# Mutating a nanobody against a diguanylate cyclase

The starting design is a 114-residue nanobody (VHH) set against a diguanylate cyclase from Thiodiazotropha, possibly a single domain of the enzyme. Nothing here has been tested at the bench: all structures and all effects on binding come from computation.

Target sequence: MEQAIHQANRTNTAFTLIIMDVDHFKKINDELGHEIGDQVLMQLGIFLKGFLRSSDKIFRIGGEEFLILLYNTDEASSIDIAEEIRKGIEDLSLIPDRTVTVSIGVAGLSSVRDWKQWMNVCDKSLYEAKNLGRNRVVACEG

Starting nanobody: QVQLVETGGGLVQPGGSLRLSCTASGFTSDIRFATWYRQAPGKQRELVAVIIYKGGSTNYTDSVRGRFTISRDNTKNMVYLQMNSLKPEDTAVYYCNVSKSKSWGQGTQVTVSS

Co-folded model of the target and the binder:
Amino acid sequence: MEQAIHQANRTNTAFTLIIMDVDHFKKINDELGHEIGDQVLMQLGIFLKGFLRSSDKIFRIGGEEFLILLYNTDEASSIDIAEEIRKGIEDLSLIPDRTVTVSIGVAGLSSVRDWKQWMNVCDKSLYEAKNLGRNRVVACEG
Amino acid sequence: QVQLVETGGGLVQPGGSLRLSCTASGFTSDIRFATWYRQAPGKQRELVAVIIYKGGSTNYTDSVRGRFTISRDNTKNMVYLQMNSLKPEDTAVYYCNVSKSKSWGQGTQVTVSS
């Protein structure tokens, strides 16, 4: 992550951070078991990588959170990508007779100075997505 | 309502190849992605491959990476799965799906046995 900040400063390259969380994941585990919950996360990882280029990075953090770093992609384009991901996950059939959704926070690098601030801004956007009713993308200028 | 028909399965020896086809019909809006899943007897259905229509990006589960290729034909509303270097562990019923589909086809059986 710090390499992205260094590269942006050196080359004026746009980077955007996306944090997403699986909506109601505890309920999935509680009702269907951890084995099914783990399969949901694994299949989401496969699906998410389909949206990403080789230069983009994806990490799973915590139990049900994914962190995505978009290389050379401004916040506006990243919002479009995040919305396609959100819609795609809603349209997936990961669990029979149940729709799985995600909440997504998006933050461009342009107004932040370090990795911790960048994470905090993006996490606030994710928190807002959850507070507004989940299954949505929230972005902030950082 | 979207209707899905999978074809191309069969019995094949280890190391062999098969090409699965999926015809998707009945949709009235843009398909944004297509997927192939498989389900072996007694196991949960697993996602095998995905293609994102915008940009054409693909990804695969690790056990098939380098051996399977998902593709599509925009002019025919067809989705394909080319399966090379088949192994006994690839034996399963294979299902396609597309964005917004709430239903499944019958699937196509692939059996890899010597």

Residues are numbered sequentially along each chain, without an antibody numbering scheme.

The nanobody lies across two target helices and an adjoining loop. In CDR1, its Arg32 forms salt bridges with target Glu84 and Asp91, while its Phe33 rests on target Phe47, Gly88, Asp91 and Leu92. CDR2 follows the target helix from Ile46 to Phe51, and CDR3 reaches target Asp91. From the framework, binder Leu47 meets target Gln43 and Ile46, and binder Trp104 meets target Ser93.

Each mutant is built on the current lead, the best design so far, and compared with it.

## 1. What does F33Y do?

The mutation adds a hydroxyl to binder Phe33, the ring lying against target Phe47, Gly88, Asp91 and Leu92. It is predicted to weaken binding, so the starting design stays.

Tyr33 keeps that packing and adds hydrogen bonds to the backbone of target Gly88, Asp91 and Leu92. These contacts do not explain the loss, though burying a hydroxyl may cost more than its bonds repay.

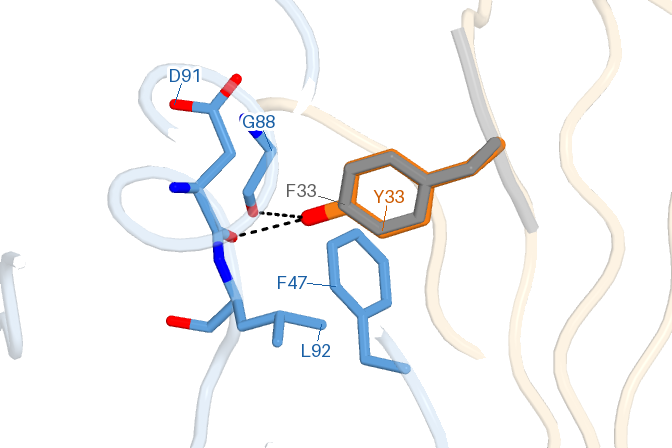
F33Y beside target Phe47, Gly88, Asp91 and Leu92, with the old side chain gray, the new one orange and the target blue. Each close-up shows one of several predicted models, with close polar atoms joined by dashes; the description keeps to bonds found in a majority of the models.

## 2. How do I52Y, S57R, N59R and N97V fare together?

In CDR2, Ile52 packs against target Gly50 and Phe51, Ser57 grazes Gly50, and Asn59 bonds to the backbone of target Ile46 while leaning on Lys49. Asn97 in CDR3 grazes target Ser93. The modelled interface deteriorates, and the set is dropped.

Tyr52, Arg57 and Arg59 hydrogen-bond to the backbone of target Phe47, Leu52 and Lys49 respectively, while Val97 remains marginal. Binder Arg32 loses target Glu84, and binder Leu47 loses its backbone bond to target Gln43. The new bonds may come at the expense of the overall fit.

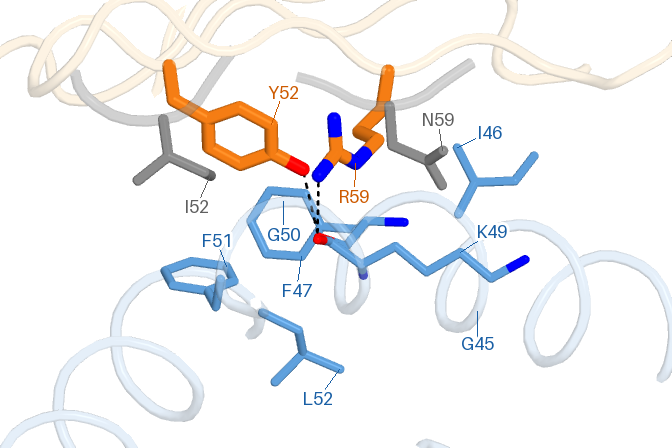
N59R and I52Y along target residues Gly45 to Leu52.

## 3. What follows from R32Y?

This mutation removes the CDR1 arginine that pairs with target Glu84 and Asp91. It is expected to enhance affinity, and the mutant becomes the current lead.

Tyr32 packs on target Gly88 and hydrogen-bonds to Asp91 and the backbone of Lys87, while binder Lys54 takes over the salt bridge with Glu84. Glycine leaves a helix surface exposed, which probably suits a flat ring.

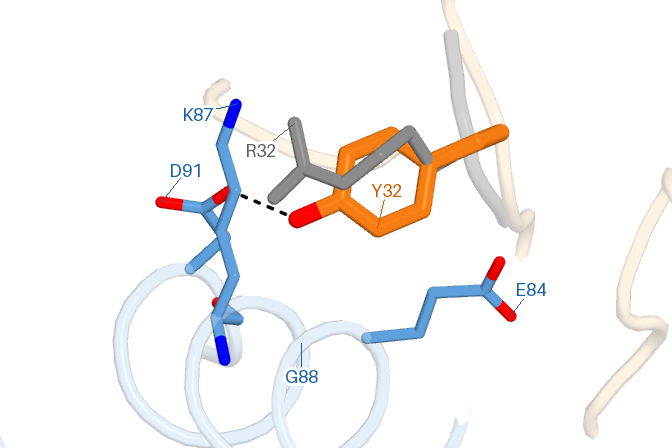
R32Y near target Glu84, Lys87, Gly88 and Asp91.

## 4. What about F33I, I52Q, S57E and N97L?

Binder Phe33 covers the patch around target Phe47 and Gly88, and binder Ile52 covers Gly50 and Phe51. Ser57 now bonds to the backbone of target Gly50, and Asn97 skims target Ser93. The combination is computed to be unfavorable and is set aside.

The nanobody shifts. Ile33 retains only target Phe47 and Leu92, Gln52 and Glu57 move onto target Ile46, and Leu97 reaches target Pro96. Binder Tyr32 loses its hydrogen bonds. Weaker nonpolar anchoring may allow the slide, but no mutation can be singled out.

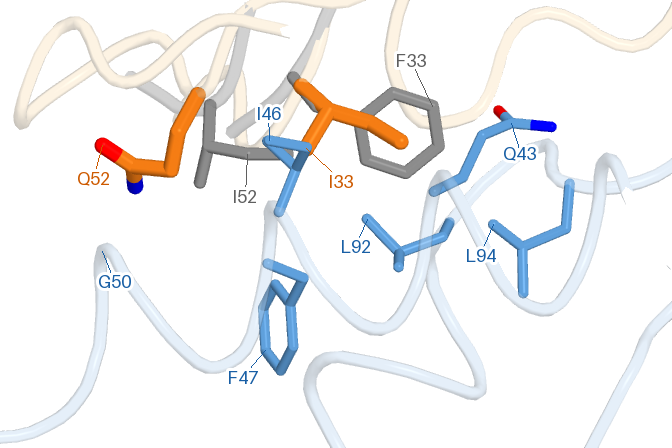
F33I and I52Q near target Ile46, Phe47, Gly50 and Leu92, with the old binder laid onto the new pose.

## 5. Does I52F make a difference?

Binder Ile52, which sits on target Gly50 and Phe51, becomes aromatic. Predicted binding is about the same, and the current lead stands.

Phe52 additionally reaches target Phe47, and binder Asn97 bonds to target Ser93, but binder Lys54 loses its salt bridge. The gains and losses may cancel.

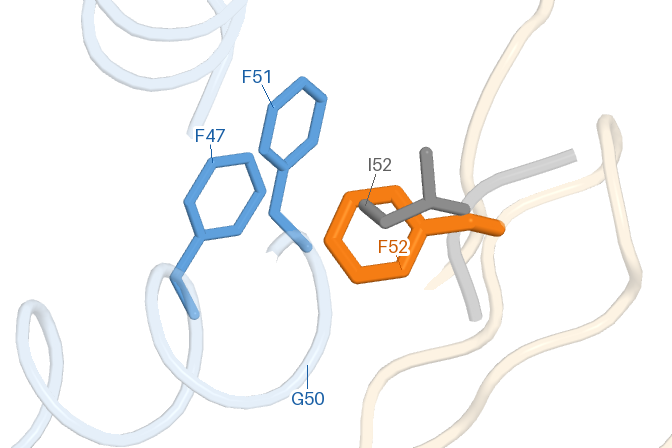
I52F beside target Phe47, Gly50 and Phe51.

## 6. What comes of Y32A, T58N, S99R and K100I?

Binder Tyr32 holds target Lys87, Gly88 and Asp91, whereas Thr58 in CDR2 has no lasting contact. In CDR3, Ser99 brushes target Asp91, and Lys100 packs on it near the like-charged Lys87. The set is predicted to be very harmful and is discarded.

No reliable binding position emerges, so there are no new contacts to interpret. Stripping side chains from around target Asp91 is one possible cause.

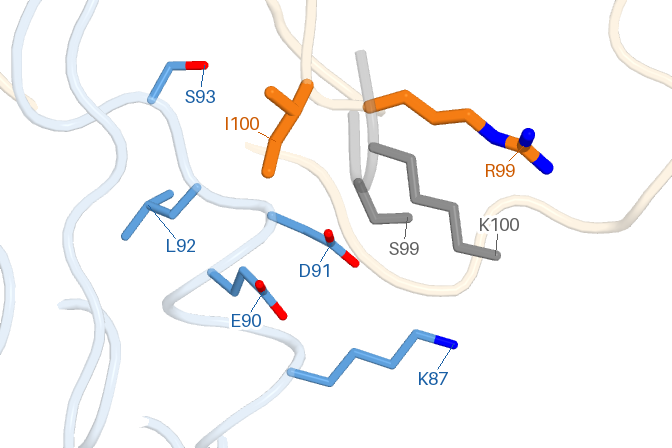
K100I and S99R near target Lys87, Asp91 and Ser93, with the mutant laid onto the earlier design's pose.

## 7. How does S57G play out?

The mutation removes the side chain of binder Ser57, a residue that hydrogen-bonds to the backbone of target Gly50. The modelled interface improves, making this the current lead.

Gly57 only just meets Gly50, but binder Ile52 now reaches target Phe47. Glycine's small size and flexibility may let CDR2 settle more snugly against the helix.

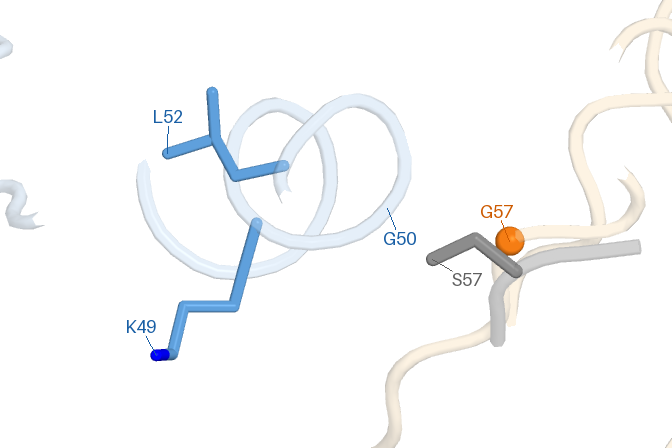
S57G near target Lys49, Gly50 and Leu52.

## 8. What does F33I do alone?

A branched aliphatic side chain replaces the binder ring that spans target Phe47, Gly88, Asp91 and Leu92. This is expected to reduce affinity sharply, and Phe33 stays.

Ile33 keeps only Phe47 and Gly88. Binder Tyr32 comes off target Gly88, and the backbone bond from binder Leu47 to target Gln43 disappears. Isoleucine seems too short to fill the site.

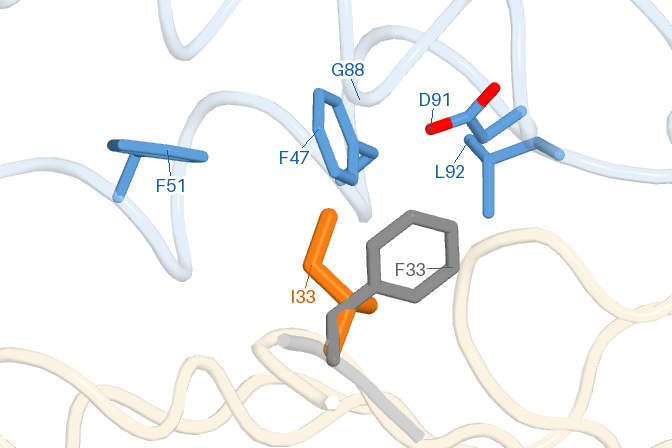
F33I among target Phe47, Phe51, Gly88, Asp91 and Leu92.

## 9. What is the effect of G55R?

Gly55 in CDR2 makes no consistent contact with the target. Arginine there is predicted to be harmless but no real help, and is not kept.

Arg55 packs on target Ile81 and forms a salt bridge with Glu84. Immobilizing a long, well-hydrated side chain may offset those gains.

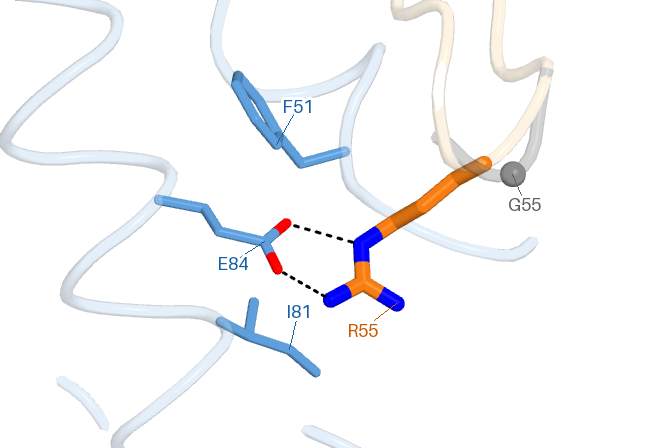
G55R near target Phe51, Ile81 and Glu84.

## 10. Where do Y32M, G57P, S101Y and K102R lead?

Binder Tyr32 engages target Lys87, Gly88 and Asp91, and Gly57 skims target Gly50. In CDR3, Ser101 makes a backbone bond to target Ser93, and Lys102 lies loosely near Asp91 and its neighbors. Together the mutations are predicted to weaken binding greatly, leaving the current lead in place.

The nanobody has no dependable placement. Proline could distort CDR2, and methionine lacks tyrosine's hydroxyl, but the cause is unresolved.

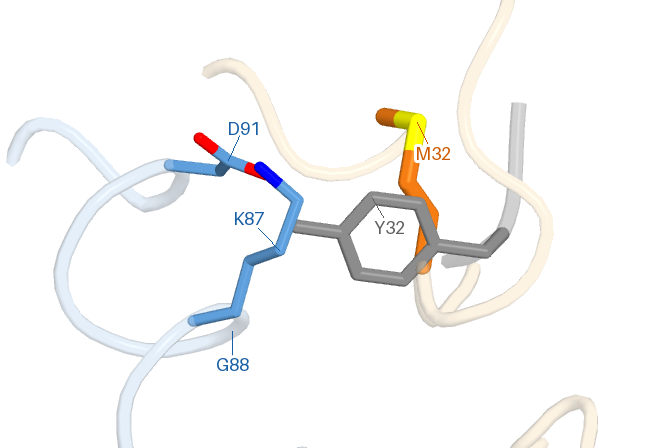
Y32M beside target Lys87, Gly88 and Asp91.

## 11. And Y32N, F33M, N59E and K102R?

These replace both CDR1 rings around target Gly88, the Asn59 that bonds to the backbone of target Ile46, and the loosely engaged Lys102. The modelled interface deteriorates severely, and none is retained.

Asn32 and Arg102 scarcely reach the target, Met33 packs only on target Leu92, and Glu59 touches target Ile46 without the bond. Several anchors go at once, which probably accounts for the size of the loss.

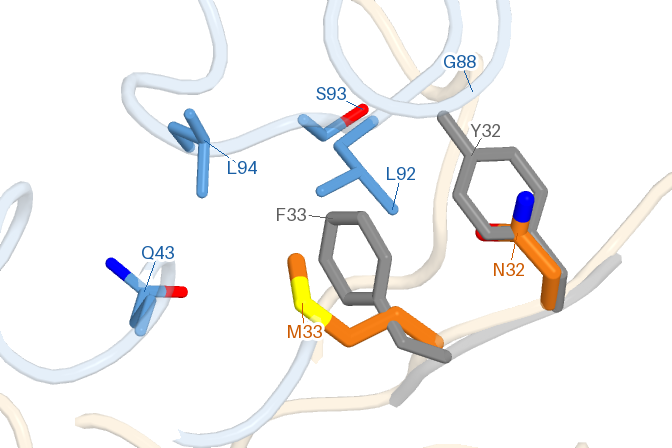
F33M and Y32N near target Gly88, Leu92 and Ser93, with the old binder laid onto the new pose.

## 12. How does the interface respond to N59F?

Binder Asn59 hydrogen-bonds to the backbone of target Ile46 and rests against Lys49. Phenylalanine here is computed to be highly unfavorable, so asparagine remains.

Phe59 packs on both residues but cannot make the bond, and binder Leu47 loses its own bond to target Gln43. The position appears to need a compact hydrogen-bond donor more than extra nonpolar surface.

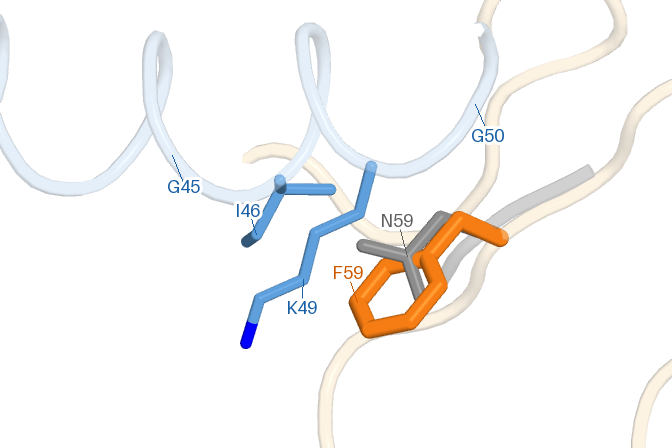
N59F beside target Gly45, Ile46, Lys49 and Gly50.

## 13. What happens with F33W, I52G, N59S and K100R?

Binder Phe33 and Ile52 share target Phe47, Asn59 bonds to target Ile46, and Lys100 packs on target Asp91. The mutant is expected to reduce affinity substantially and is passed over.

The nanobody moves. Trp33 gains target Phe51 but leaves Asp91 and Leu92, Gly52 makes little contact, Ser59 preserves its bond, and Arg100 sits near the positive target Lys87. Binder Gly57 gains backbone bonds, while Tyr32 loses its hold. Enlarging one anchor and removing another may tip the binder toward CDR2.

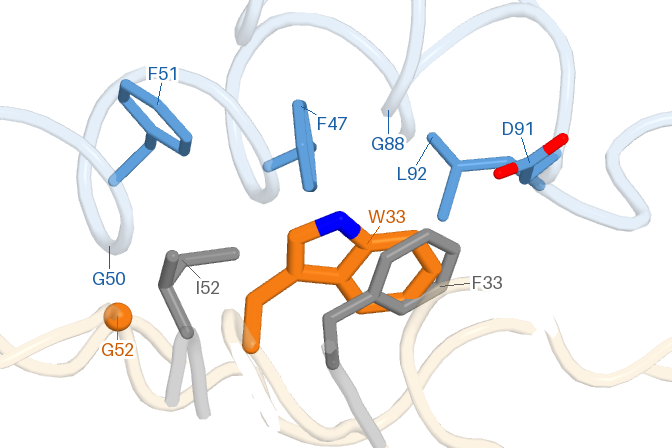
F33W and I52G near target Phe47, Gly50, Phe51, Gly88, Asp91 and Leu92.

## 14. Does N97Q matter?

The mutation lengthens binder Asn97, which just brushes target Ser93. The modelled interface is essentially unchanged, and the current lead carries on.

Gln97 is equally peripheral, so there seems little to gain or lose.

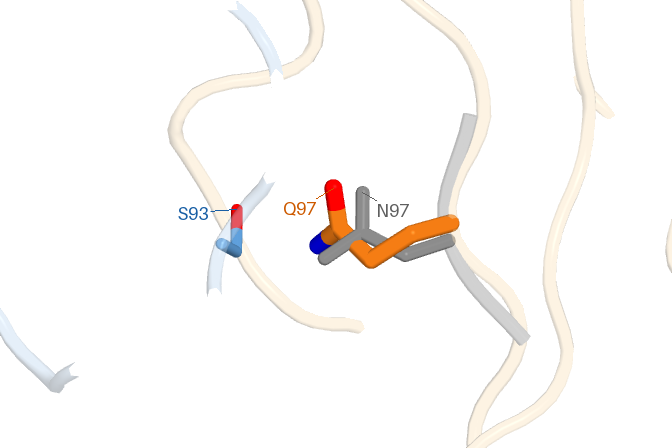
N97Q beside target Ser93.

## 15. What does F33L bring?

Leucine takes the place of the binder ring on target Phe47, Gly88, Asp91 and Leu92. This is predicted to be very harmful, and the ring is kept.

Leu33 packs only on Gly88, and binder Ile52 slips off target Gly50, although Asn97 gains a bond to target Ser93. As with isoleucine, hydrophobicity apparently cannot substitute for the ring's shape and reach.

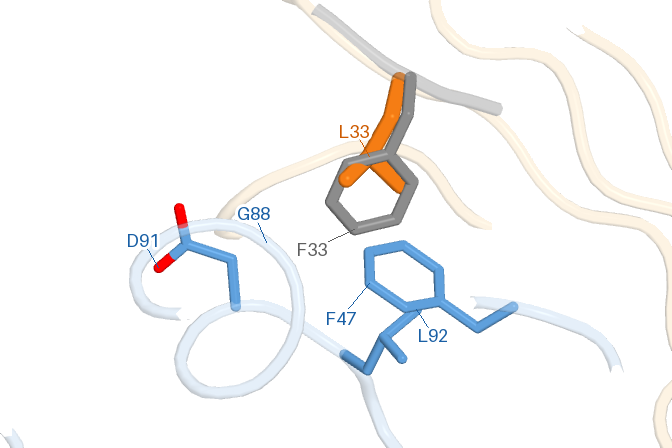
F33L beside target Phe47, Gly88, Asp91 and Leu92.

## 16. How do Y32R, I52F, G55R and N97Q combine?

Binder Tyr32 holds target Lys87, Gly88 and Asp91, and Ile52 covers target Phe47, Gly50 and Phe51. Gly55 is unengaged, and Asn97 skims target Ser93. The combination is predicted to strengthen binding and becomes the current lead.

Arg32 pairs with target Asp91, Phe52 covers the same patch as isoleucine, and Gln97 bonds to target Ser93. Arg55 now packs on target Phe51, Arg53 and Ile81 and forms a salt bridge with Asp56, despite the like charge of Arg53. Binder Gly57 gains a backbone bond to target Gly50, while Lys54 loses target Glu84.

Separately, I52F, G55R and N97Q each change little, and Y32R undoes an earlier gain. The mutations may therefore depend on one another, and none can take the credit.

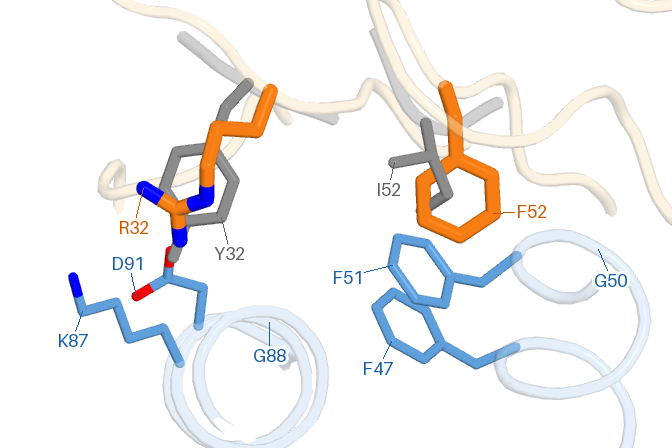
I52F and Y32R near target Phe47, Gly50, Phe51, Lys87, Gly88 and Asp91.

## 17. What results from F52Y?

A hydroxyl is added to binder Phe52, which lies on target Phe47, Gly50 and Phe51. The modelled interface deteriorates markedly, and phenylalanine stays.

Tyr52 preserves the packing and bonds to the backbone of Phe47, so the contacts alone give no explanation. As at position 33, burying a polar group may be costly.

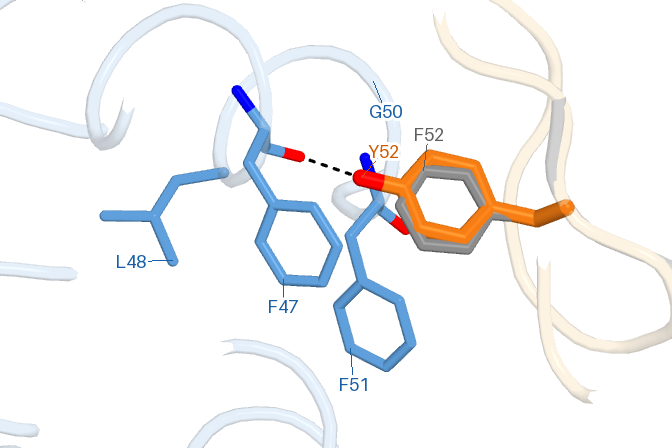
F52Y beside target Phe47, Leu48, Gly50 and Phe51.

## What does this target want from a binder?

The best design overall is mutant 16, which differs from the start by I52F, G55R, S57G and N97Q. It is predicted to bind far better than the starting nanobody, with a confidently modelled interface.

Final nanobody: QVQLVETGGGLVQPGGSLRLSCTASGFTSDIRFATWYRQAPGKQRELVAVIFYKRGGTNYTDSVRGRFTISRDNTKNMVYLQMNSLKPEDTAVYYCQVSKSKSWGQGTQVTVSS

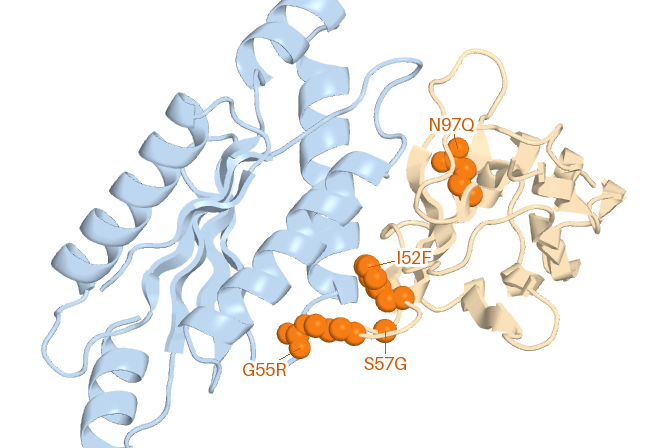
The final complex, with the target pale blue, the binder pale orange and side chains that differ from the start as orange spheres.

The predictions favor a nonpolar core around target Phe47. Binder position 33 does best with phenylalanine, spanning from Phe47 to Gly88, Asp91 and Leu92. Position 52 takes phenylalanine or isoleucine over target Gly50 and Phe51.

Around that core, they favor arginine or tyrosine at 32 to engage target Asp91, depending on the other residues present. Glycine suits 57, and asparagine at 59 bonds to the backbone of target Ile46. Arg55 and Gln97 add edge contacts but are neutral alone. The framework contact between binder Leu47 and target Gln43 is worth preserving, since several losing mutants break its backbone bond.

The predictions disfavor tyrosine at 33 or 52, aliphatic replacements at 33, and phenylalanine at 59. On this surface, an extra hydrogen bond or salt bridge does not by itself promise stronger predicted binding.